Designing an antibody Fv against the KH domain of Treponema pallidum uS3

How does an antibody cover a surface where nonpolar side chains sit among lysines, glutamates and exposed backbone? Burying the former is generally favorable, but polar groups stripped of water need new partners. That is the problem posed by this target, the KH type-2 domain of small ribosomal subunit protein uS3 from Treponema pallidum.

Target sequence: IRSMIRSFPECKNADIAEVEIVRHPQRVTVVMHTARPGVVIGAKGVNIEKIGAEVQKRLNKKVQIKVKEIK

Starting design: VH: EVQLVQSGAEVKKPGSSVKVSCKASGGTFSKMAISWVRQAPGQGLEWMGGIIILYDFINYAQKFQGRVTITADESTSTAYMELSSLRSEDTAVYYCARSKDYYNFGADSWGQGTLVTVSS VL: NFMLTQPHSVSESPGKTVTISCTRSSGSIEDNEVYWYQQRPGSAPTTVIYRNDERPSGVPDRFSGSIDSSSNSASLTISGLKTEDEADYYCQSADSDTAPQVFGGGTKLTVL

Backbone model:
Amino acid sequence: IRSMIRSFPECKNADIAEVEIVRHPQRVTVVMHTARPGVVIGAKGVNIEKIGAEVQKRLNKKVQIKVKEIK
Amino acid sequence: EVQLVQSGAEVKKPGSSVKVSCKASGGTFSKMAISWVRQAPGQGLEWMGGIIILYDFINYAQKFQGRVTITADESTSTAYMELSSLRSEDTAVYYCARSKDYYNFGADSWGQGTLVTVSS
Amino acid sequence: NFMLTQPHSVSESPGKTVTISCTRSSGSIEDNEVYWYQQRPGSAPTTVIYRNDERPSGVPDRFSGSIDSSSNSASLTISGLKTEDEADYYCQSADSDTAPQVFGGGTKLTVL
Repeated sequence: IRSMIRSFPECKNADIAEVEIVRHPQRVTVVMHTARPGVVIGAKGVNIEKIGAEVQKRLNKKVQIKVKEIK
Repeated sequence: EVQLVQSGAEVKKPGSSVKVSCKASGGTFSKMAISWVRQAPGQGLEWMGGIIILYDFINYAQKFQGRVTITADESTSTAYMELSSLRSEDTAVYYCARSKDYYNFGADSWGQGTLVTVSS
Repeated sequence: NFMLTQPHSVSESPGKTVTISCTRSSGSIEDNEVYWYQQRPGSAPTTVIYRNDERPSGVPDRFSGSIDSSSNSASLTISGLKTEDEADYYCQSADSDTAPQVFGGGTKLTVL
């Protein structure tokens, strides 16, 4: 799962340090730790919506994405 | 109509902390971005930080990094700002402000402000 | 890191037009969104211009925002000045949608 997310085109330039996966019975929370949160979110949120949709498609579960900036 | 209602004025001693609340009504809270802006007496506006609620993404102005904590509670549609290690220079009116666009920290609505006085 | 510089004060007569400038010290003003806020004495700010040139609901069409790439500045223009327009005005911009925000120093508008 983590390597799949890192391979997404939307994540290529995001400087992702860590992808944290939290599993719940009905959903999965993905916490993306990045030095470039603006790249992950993208203009008007387009990138982060694509990431969420692709993870949901692959896992067949509801997905919540969270973004944490590393300094 | 989105309304932002802030908690009441506070008087604090140096070295303590304050936590200001900002309750949103109207609109969809999870699709808001909330900024915190302060204004010292006779001074201009100063951005402290903000939260994009949908993604739990928080950013802070460098000046406040390490002293400010911004959170949100979706169950109560309330954002919070906590400022620690208070000094007399932190005496100001603290505003929350909301962006209708859940991807930026502009503002289209403002809270009424919360006066925080820090004195010995 | 950049600054937004506004004139300290401007004044003009009722019915006339005033322009308040907001000059960016580094980076391009046209690459980032600019916001304008009005603050009457003793009151919270209100938004008069959102994302360069959008007027929120309830803001009169005599308020307009513009960008000038050649001077690296944004402008708030208020035509048909009314005494109720007397307030402090602040611009805001950043290096990206999610970056820390910067305010201009504010401009006191007097309507005489």

All structures and outcomes here come from computed models of the complex, not from measurements. Numbering runs sequentially along each chain rather than following an antibody scheme, and binder residues are marked heavy or light.

1. Replacing heavy tyrosine 103 with aspartate, in CDR-H3, gives a mutant that ranks lower than the starting design. Both side chains rest against target Lys44, and the aspartate adds a hydrogen bond to that residue's backbone. The bond apparently cannot repay the loss of a broad ring, so tyrosine stays.

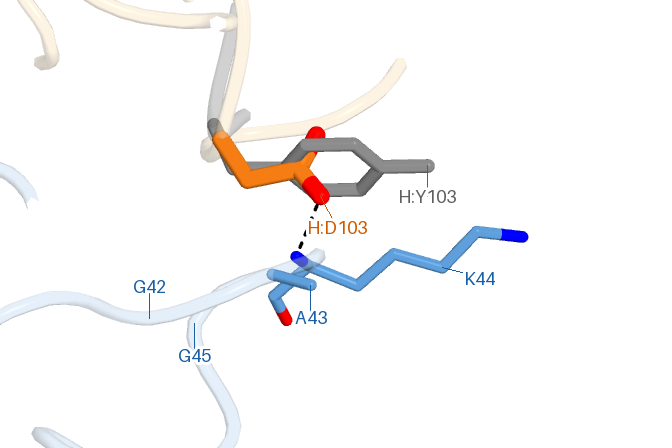
Heavy tyrosine 103 to aspartate near target Gly42, Ala43, Lys44 and Gly45, with the old side chain gray, the new one orange and target residues blue. These views use one predicted model apiece and draw its polar contacts as dashes; the text goes by what most predictions agree on, which may be fewer bonds.

2. With heavy phenylalanine 57 to valine, in CDR-H2, the modelled interface deteriorates sharply. The phenyl ring covers target Pro37, Ile41 and Val67, a nonpolar patch spanning helix and strand, whereas the mutant cannot be placed reliably. Valine is probably too short to bridge that patch and is discarded.

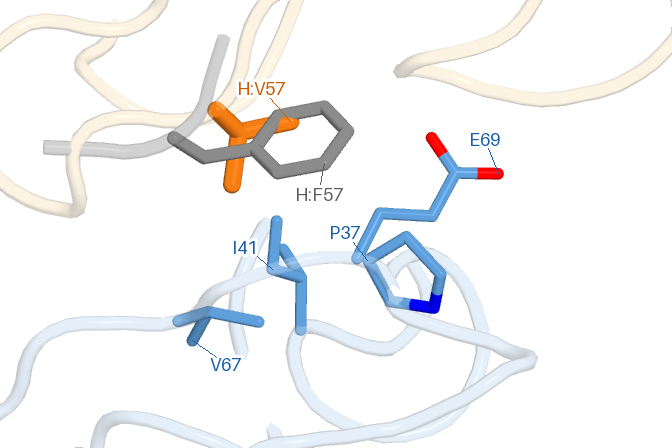
Heavy phenylalanine 57 to valine, with target Pro37, Ile41, Val67 and Glu69.

3. Heavy isoleucine 52 to leucine, in CDR-H2, is predicted to be helpful. Isoleucine has no consistent target contact, while leucine just grazes target Ile41. Moving the side-chain branch may ease the fit, though so faint a contact explains little. This becomes the best design so far.

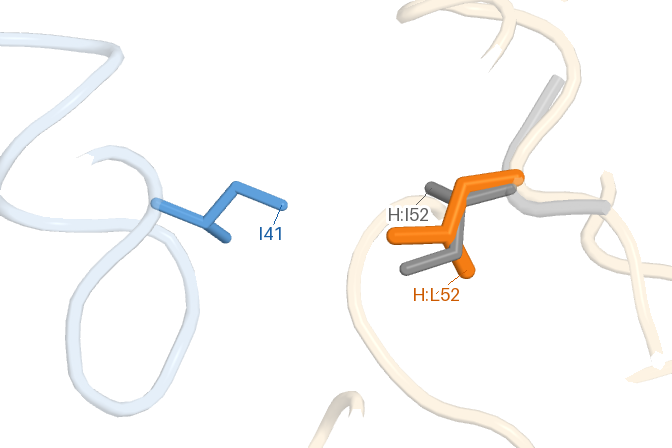
Heavy isoleucine 52 to leucine, with target Ile41.

4. Changing heavy phenylalanine 57 to leucine ranks lower and is dropped. Leucine still meets target Pro37 and Ile41 but misses Val67, suggesting that the ring's reach matters. Nearby, heavy Leu54 gains a backbone hydrogen bond to target Lys66, and heavy Tyr55 reaches target Ile41. Heavy Asp56, however, loses its packing against target Lys66 and its backbone hydrogen bond to target Lys68.

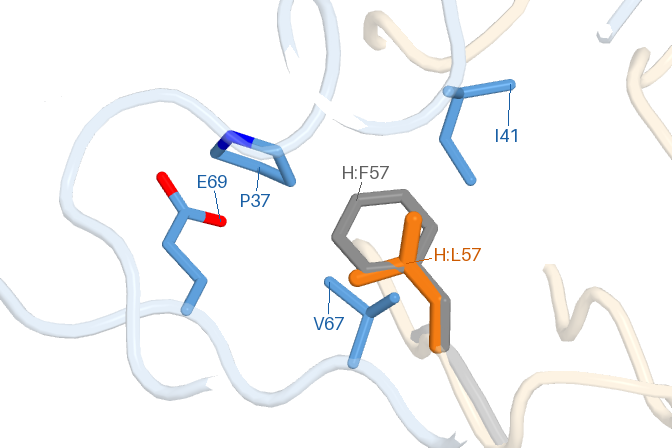
Heavy phenylalanine 57 to leucine, with target Pro37, Ile41, Val67 and Glu69.

5. Heavy tyrosine 55 to glutamate, in CDR-H2, is predicted to be very harmful. Tyrosine lies against target Ile48, hydrogen bonds to target Glu49 and pairs its backbone with that of target Val67. The mutant finds no dependable binding arrangement, plausibly because a carboxylate suits neither a nonpolar neighbor nor an acidic one. Tyrosine is retained.

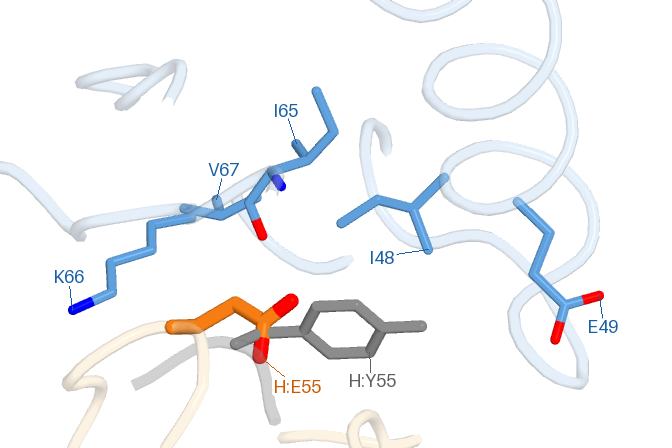
Heavy tyrosine 55 to glutamate, with target Ile48, Glu49, Ile65, Lys66 and Val67.

6. Taking heavy alanine 33 to glycine, in CDR-H1, leaves the ranking essentially unchanged. Neither residue holds a lasting contact with the target, so the methyl group seems dispensable. The replacement is not carried forward.

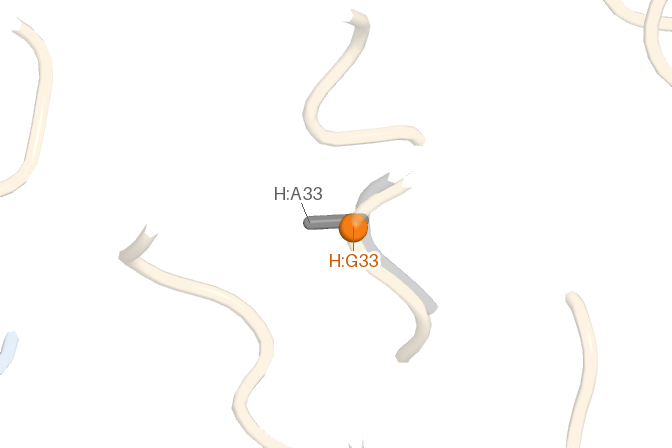
Heavy alanine 33 to glycine, with no target residue near enough to draw.

7. Heavy tyrosine 102 to aspartate, in CDR-H3, is predicted to be harmless but brings no gain. Tyrosine touches and hydrogen bonds to target Glu49, while aspartate engages nothing consistently. A close approach between two positive residues, light Arg51 and target Lys44, also disappears and might offset the loss. The design keeps tyrosine.

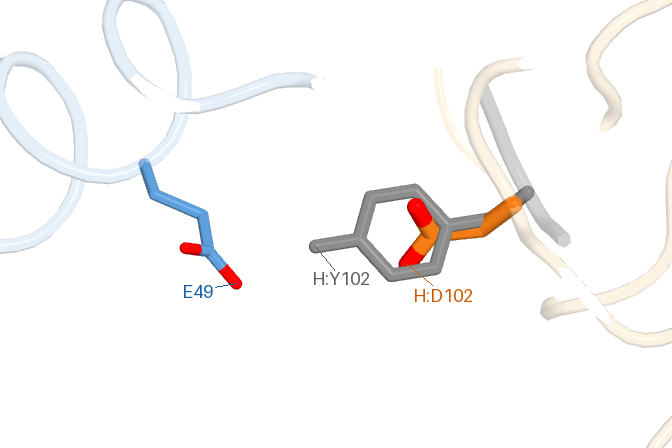
Heavy tyrosine 102 to aspartate, with target Glu49.

8. The mutant with heavy tyrosine 103 to tryptophan ranks level with the best design so far and is not adopted. Either ring lies along target Lys44 and Gly45. This loop seems to want a flat aromatic face, with no particular need for the hydroxyl.

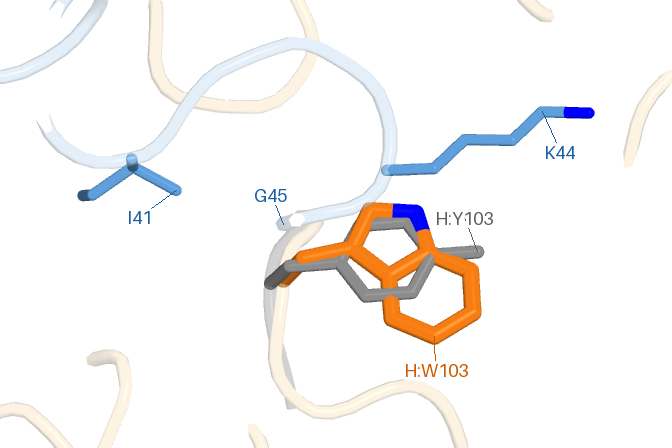
Heavy tyrosine 103 to tryptophan, with target Ile41, Lys44 and Gly45.

9. With light asparagine 32 to proline, in CDR-L1, the modelled interface improves. Neither residue contacts the target steadily, so direct interactions do not explain this. Light Arg51 no longer sits close to the like charge of target Lys44, and proline may restrain the loop, but both are uncertain as causes. Light Pro32 is carried forward alongside heavy Leu52.

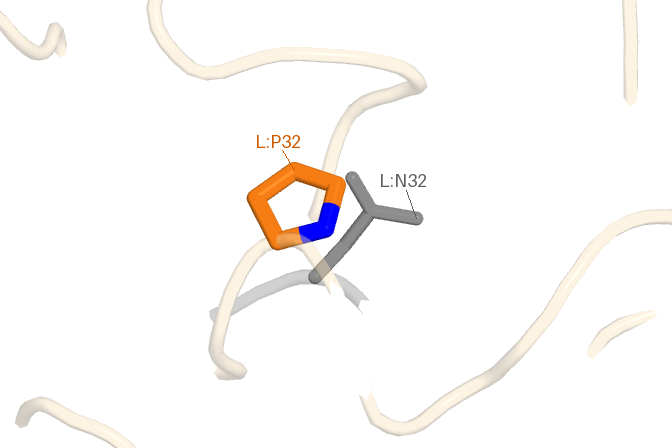
Light asparagine 32 to proline, with no target residue near enough to draw.

10. Heavy phenylalanine 57 to aspartate ranks far lower and is set aside. Without the ring over target Pro37, Ile41 and Val67, the model gives no trustworthy placement. A short, charged side chain would presumably shed water here with no polar partner to compensate.

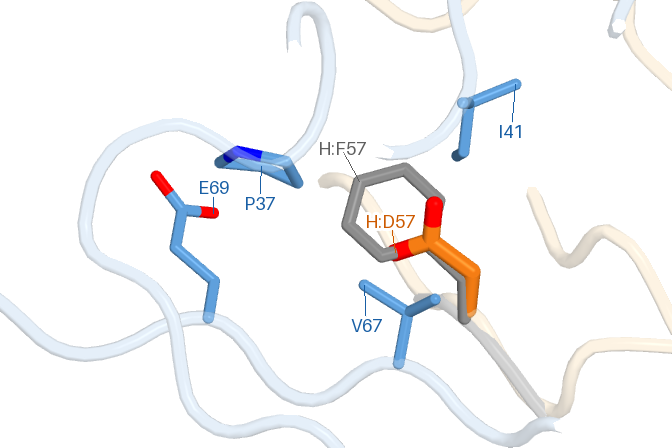
Heavy phenylalanine 57 to aspartate, with the mutant overlaid on the earlier design's pose beside target Pro37, Ile41, Val67 and Glu69.

11. Changing heavy aspartate 56 to tyrosine, in CDR-H2, makes the modelled interface deteriorate severely. Aspartate sits against target Lys66 and makes both a salt bridge and a backbone hydrogen bond with target Lys68. Tyrosine merely brushes target Val67. A small acid appears well matched to this lysine-bearing strand, and aspartate remains.

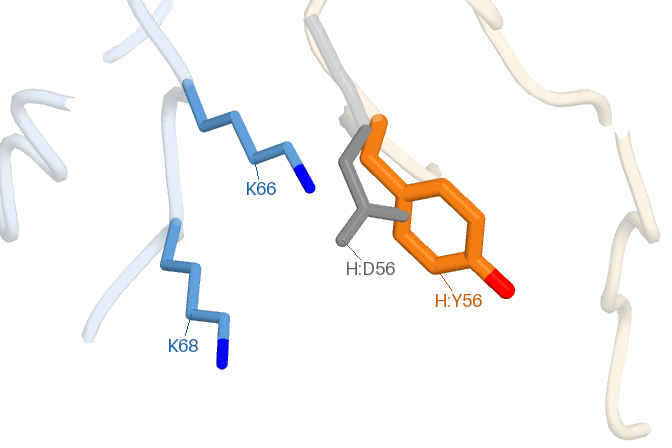
Heavy aspartate 56 to tyrosine, with target Lys66 and Lys68.

12. Light alanine 99 to methionine, in CDR-L3, ranks higher. Alanine makes no regular contact, but the long, flexible methionine settles against target Gly38 and Ile41, probably extending the buried nonpolar surface. Heavy Tyr55 also reaches target Ile65, heavy Asn59 hydrogen bonds to target Glu69, and light Asp97 trades a hydrogen bond to the target Lys44 backbone for a salt bridge with target Arg36. Light Thr98 gives up its packing on target Ile41. Methionine joins the best design so far.

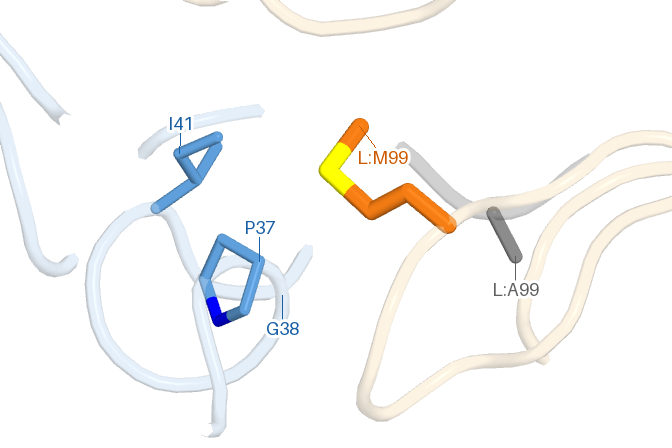
Light alanine 99 to methionine, with target Pro37, Gly38 and Ile41.

13. Heavy tyrosine 55 to asparagine is predicted to be harmful. Contact with target Ile48 and backbone pairing with target Val67 survive, but packing against target Ile65 gives way to a hydrogen bond to its backbone. Heavy Tyr102 also gains one to the target Gly45 backbone. These bonds seem worth less than the lost nonpolar bulk, so tyrosine stays.

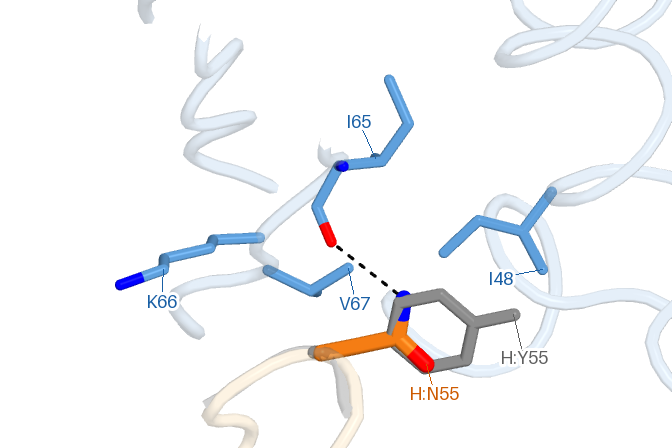
Heavy tyrosine 55 to asparagine, with target Ile48, Ile65, Lys66 and Val67.

14. The mutant with heavy asparagine 59 to tyrosine, in CDR-H2, ranks much lower and is rejected. A hydrogen bond to target Glu69 becomes simple packing, and heavy Phe57 loses contact with target Ile41. The larger residue may both remove a polar partner and disturb the neighboring ring.

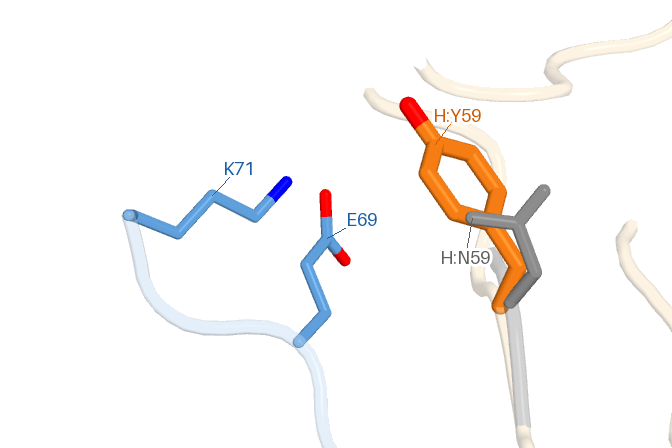
Heavy asparagine 59 to tyrosine, with target Glu69 and Lys71.

15. Heavy tyrosine 102 to aspartate, now alongside light Pro32 and Met99, again leaves the ranking about the same and is not kept. The hydrogen bond and packing with target Glu49 vanish, this time without an evident compensating change. That contact therefore seems to contribute little.

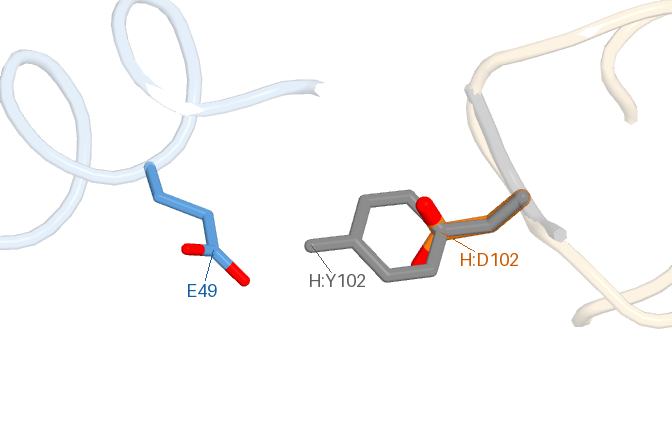
Heavy tyrosine 102 to aspartate, shown beside target Glu49.

16. With heavy tyrosine 103 to serine, the modelled interface deteriorates. Where the ring covers target Lys44 and Gly45, serine only skims target Gly42, Ala43 and Lys44. Heavy Leu52 gains packing against target Ile41, but heavy Tyr102 leaves target Glu49, and light Arg51 again approaches target Lys44. As with aspartate, a small polar residue seems a poor substitute for the ring, which is retained.

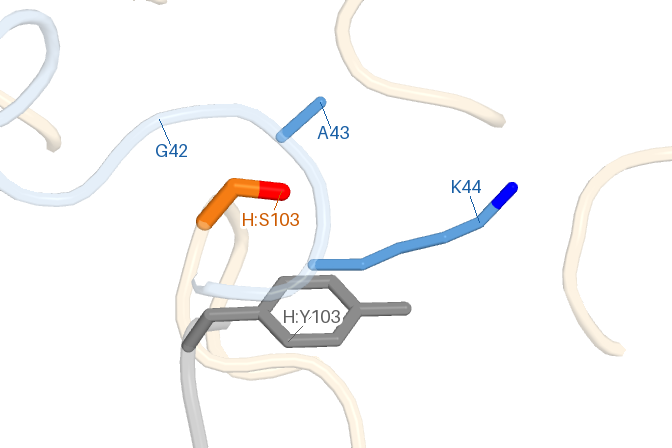
Heavy tyrosine 103 to serine, with the old binder overlaid on the new pose beside target Gly42, Ala43 and Lys44.

17. Heavy tyrosine 55 to leucine is predicted to be harmless, though it is not adopted. Leucine preserves the backbone pairing with target Val67 and shifts its packing from target Ile48 and Ile65 to Ile41 and Val67. Heavy Tyr102 picks up target Ile48, while heavy Phe57 loses target Ile41. Set beside glutamate and asparagine, this suggests that nonpolar bulk matters more here than aromaticity.

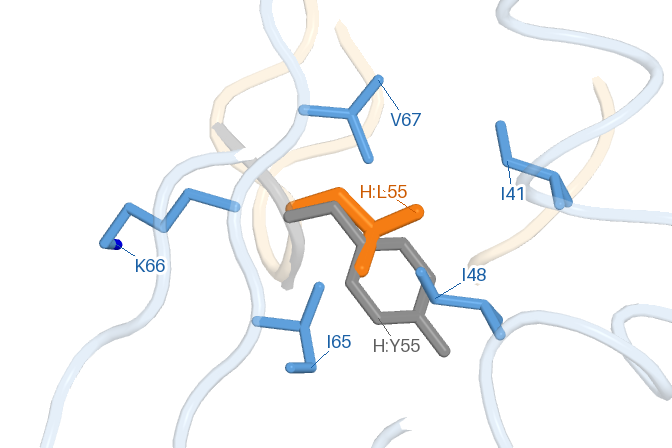
Heavy tyrosine 55 to leucine, with target Ile41, Ile48, Ile65, Lys66 and Val67.

18. Changing light threonine 98 to arginine, in CDR-L3, makes no real difference to the ranking. Threonine has glancing contacts with target Ala35, Pro37, Gly38 and Glu69, and arginine keeps all but Gly38. No salt bridge to target Glu69 appears despite the added positive charge, and threonine stays.

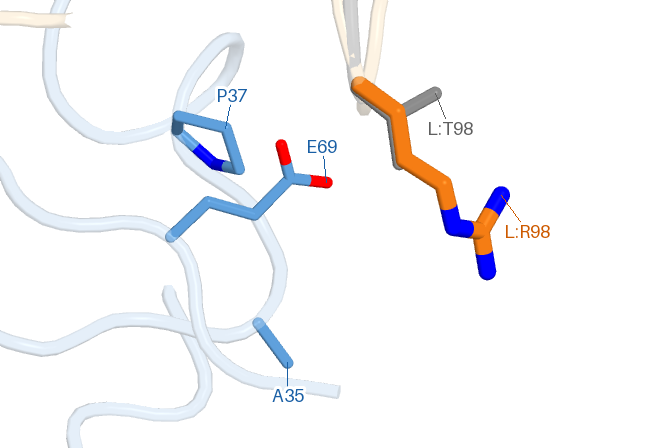
Light threonine 98 to arginine, with target Ala35, Pro37 and Glu69.

The best design overall is mutant 12, combining heavy isoleucine 52 to leucine, light asparagine 32 to proline and light alanine 99 to methionine. It ranks far higher than the starting design, and its interface is predicted with confidence.

Final design: VH: EVQLVQSGAEVKKPGSSVKVSCKASGGTFSKMAISWVRQAPGQGLEWMGGILILYDFINYAQKFQGRVTITADESTSTAYMELSSLRSEDTAVYYCARSKDYYNFGADSWGQGTLVTVSS VL: NFMLTQPHSVSESPGKTVTISCTRSSGSIEDPEVYWYQQRPGSAPTTVIYRNDERPSGVPDRFSGSIDSSSNSASLTISGLKTEDEADYYCQSADSDTMPQVFGGGTKLTVL

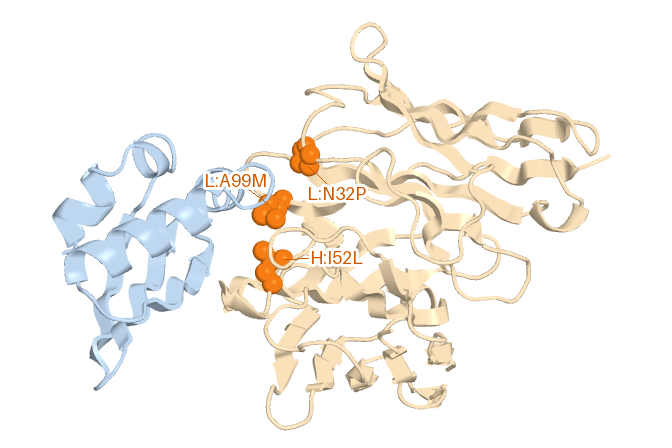
The whole final complex, with the target pale blue, the binder pale orange and side chains that differ from the start as orange spheres.

The predictions favor a nonpolar core built around CDR-H2. Heavy position 57 does best with phenylalanine across target Pro37, Ile41 and Val67. Heavy position 55 takes tyrosine or leucine, with its backbone paired to target Val67. Light Met99 extends the core over target Gly38 and Ile41, and heavy position 103 prefers an aromatic ring along target Lys44 and Gly45. Heavy Leu52 and light Pro32 are also favored, perhaps indirectly.

Around that core, the models favor compact polar partners: heavy Asp56 for target Lys68 and heavy Asn59 for target Glu69. Light Asp97 and Glu33 form modelled salt bridges with target Arg36 and Lys44 respectively, although no mutant tests them. Heavy positions 33 and 102 and light position 98 tolerate the replacements tried. The predictions argue against shrinking heavy Phe57, putting acidic or small polar residues at heavy 55 or 103, and placing tyrosine at heavy 56 or 59.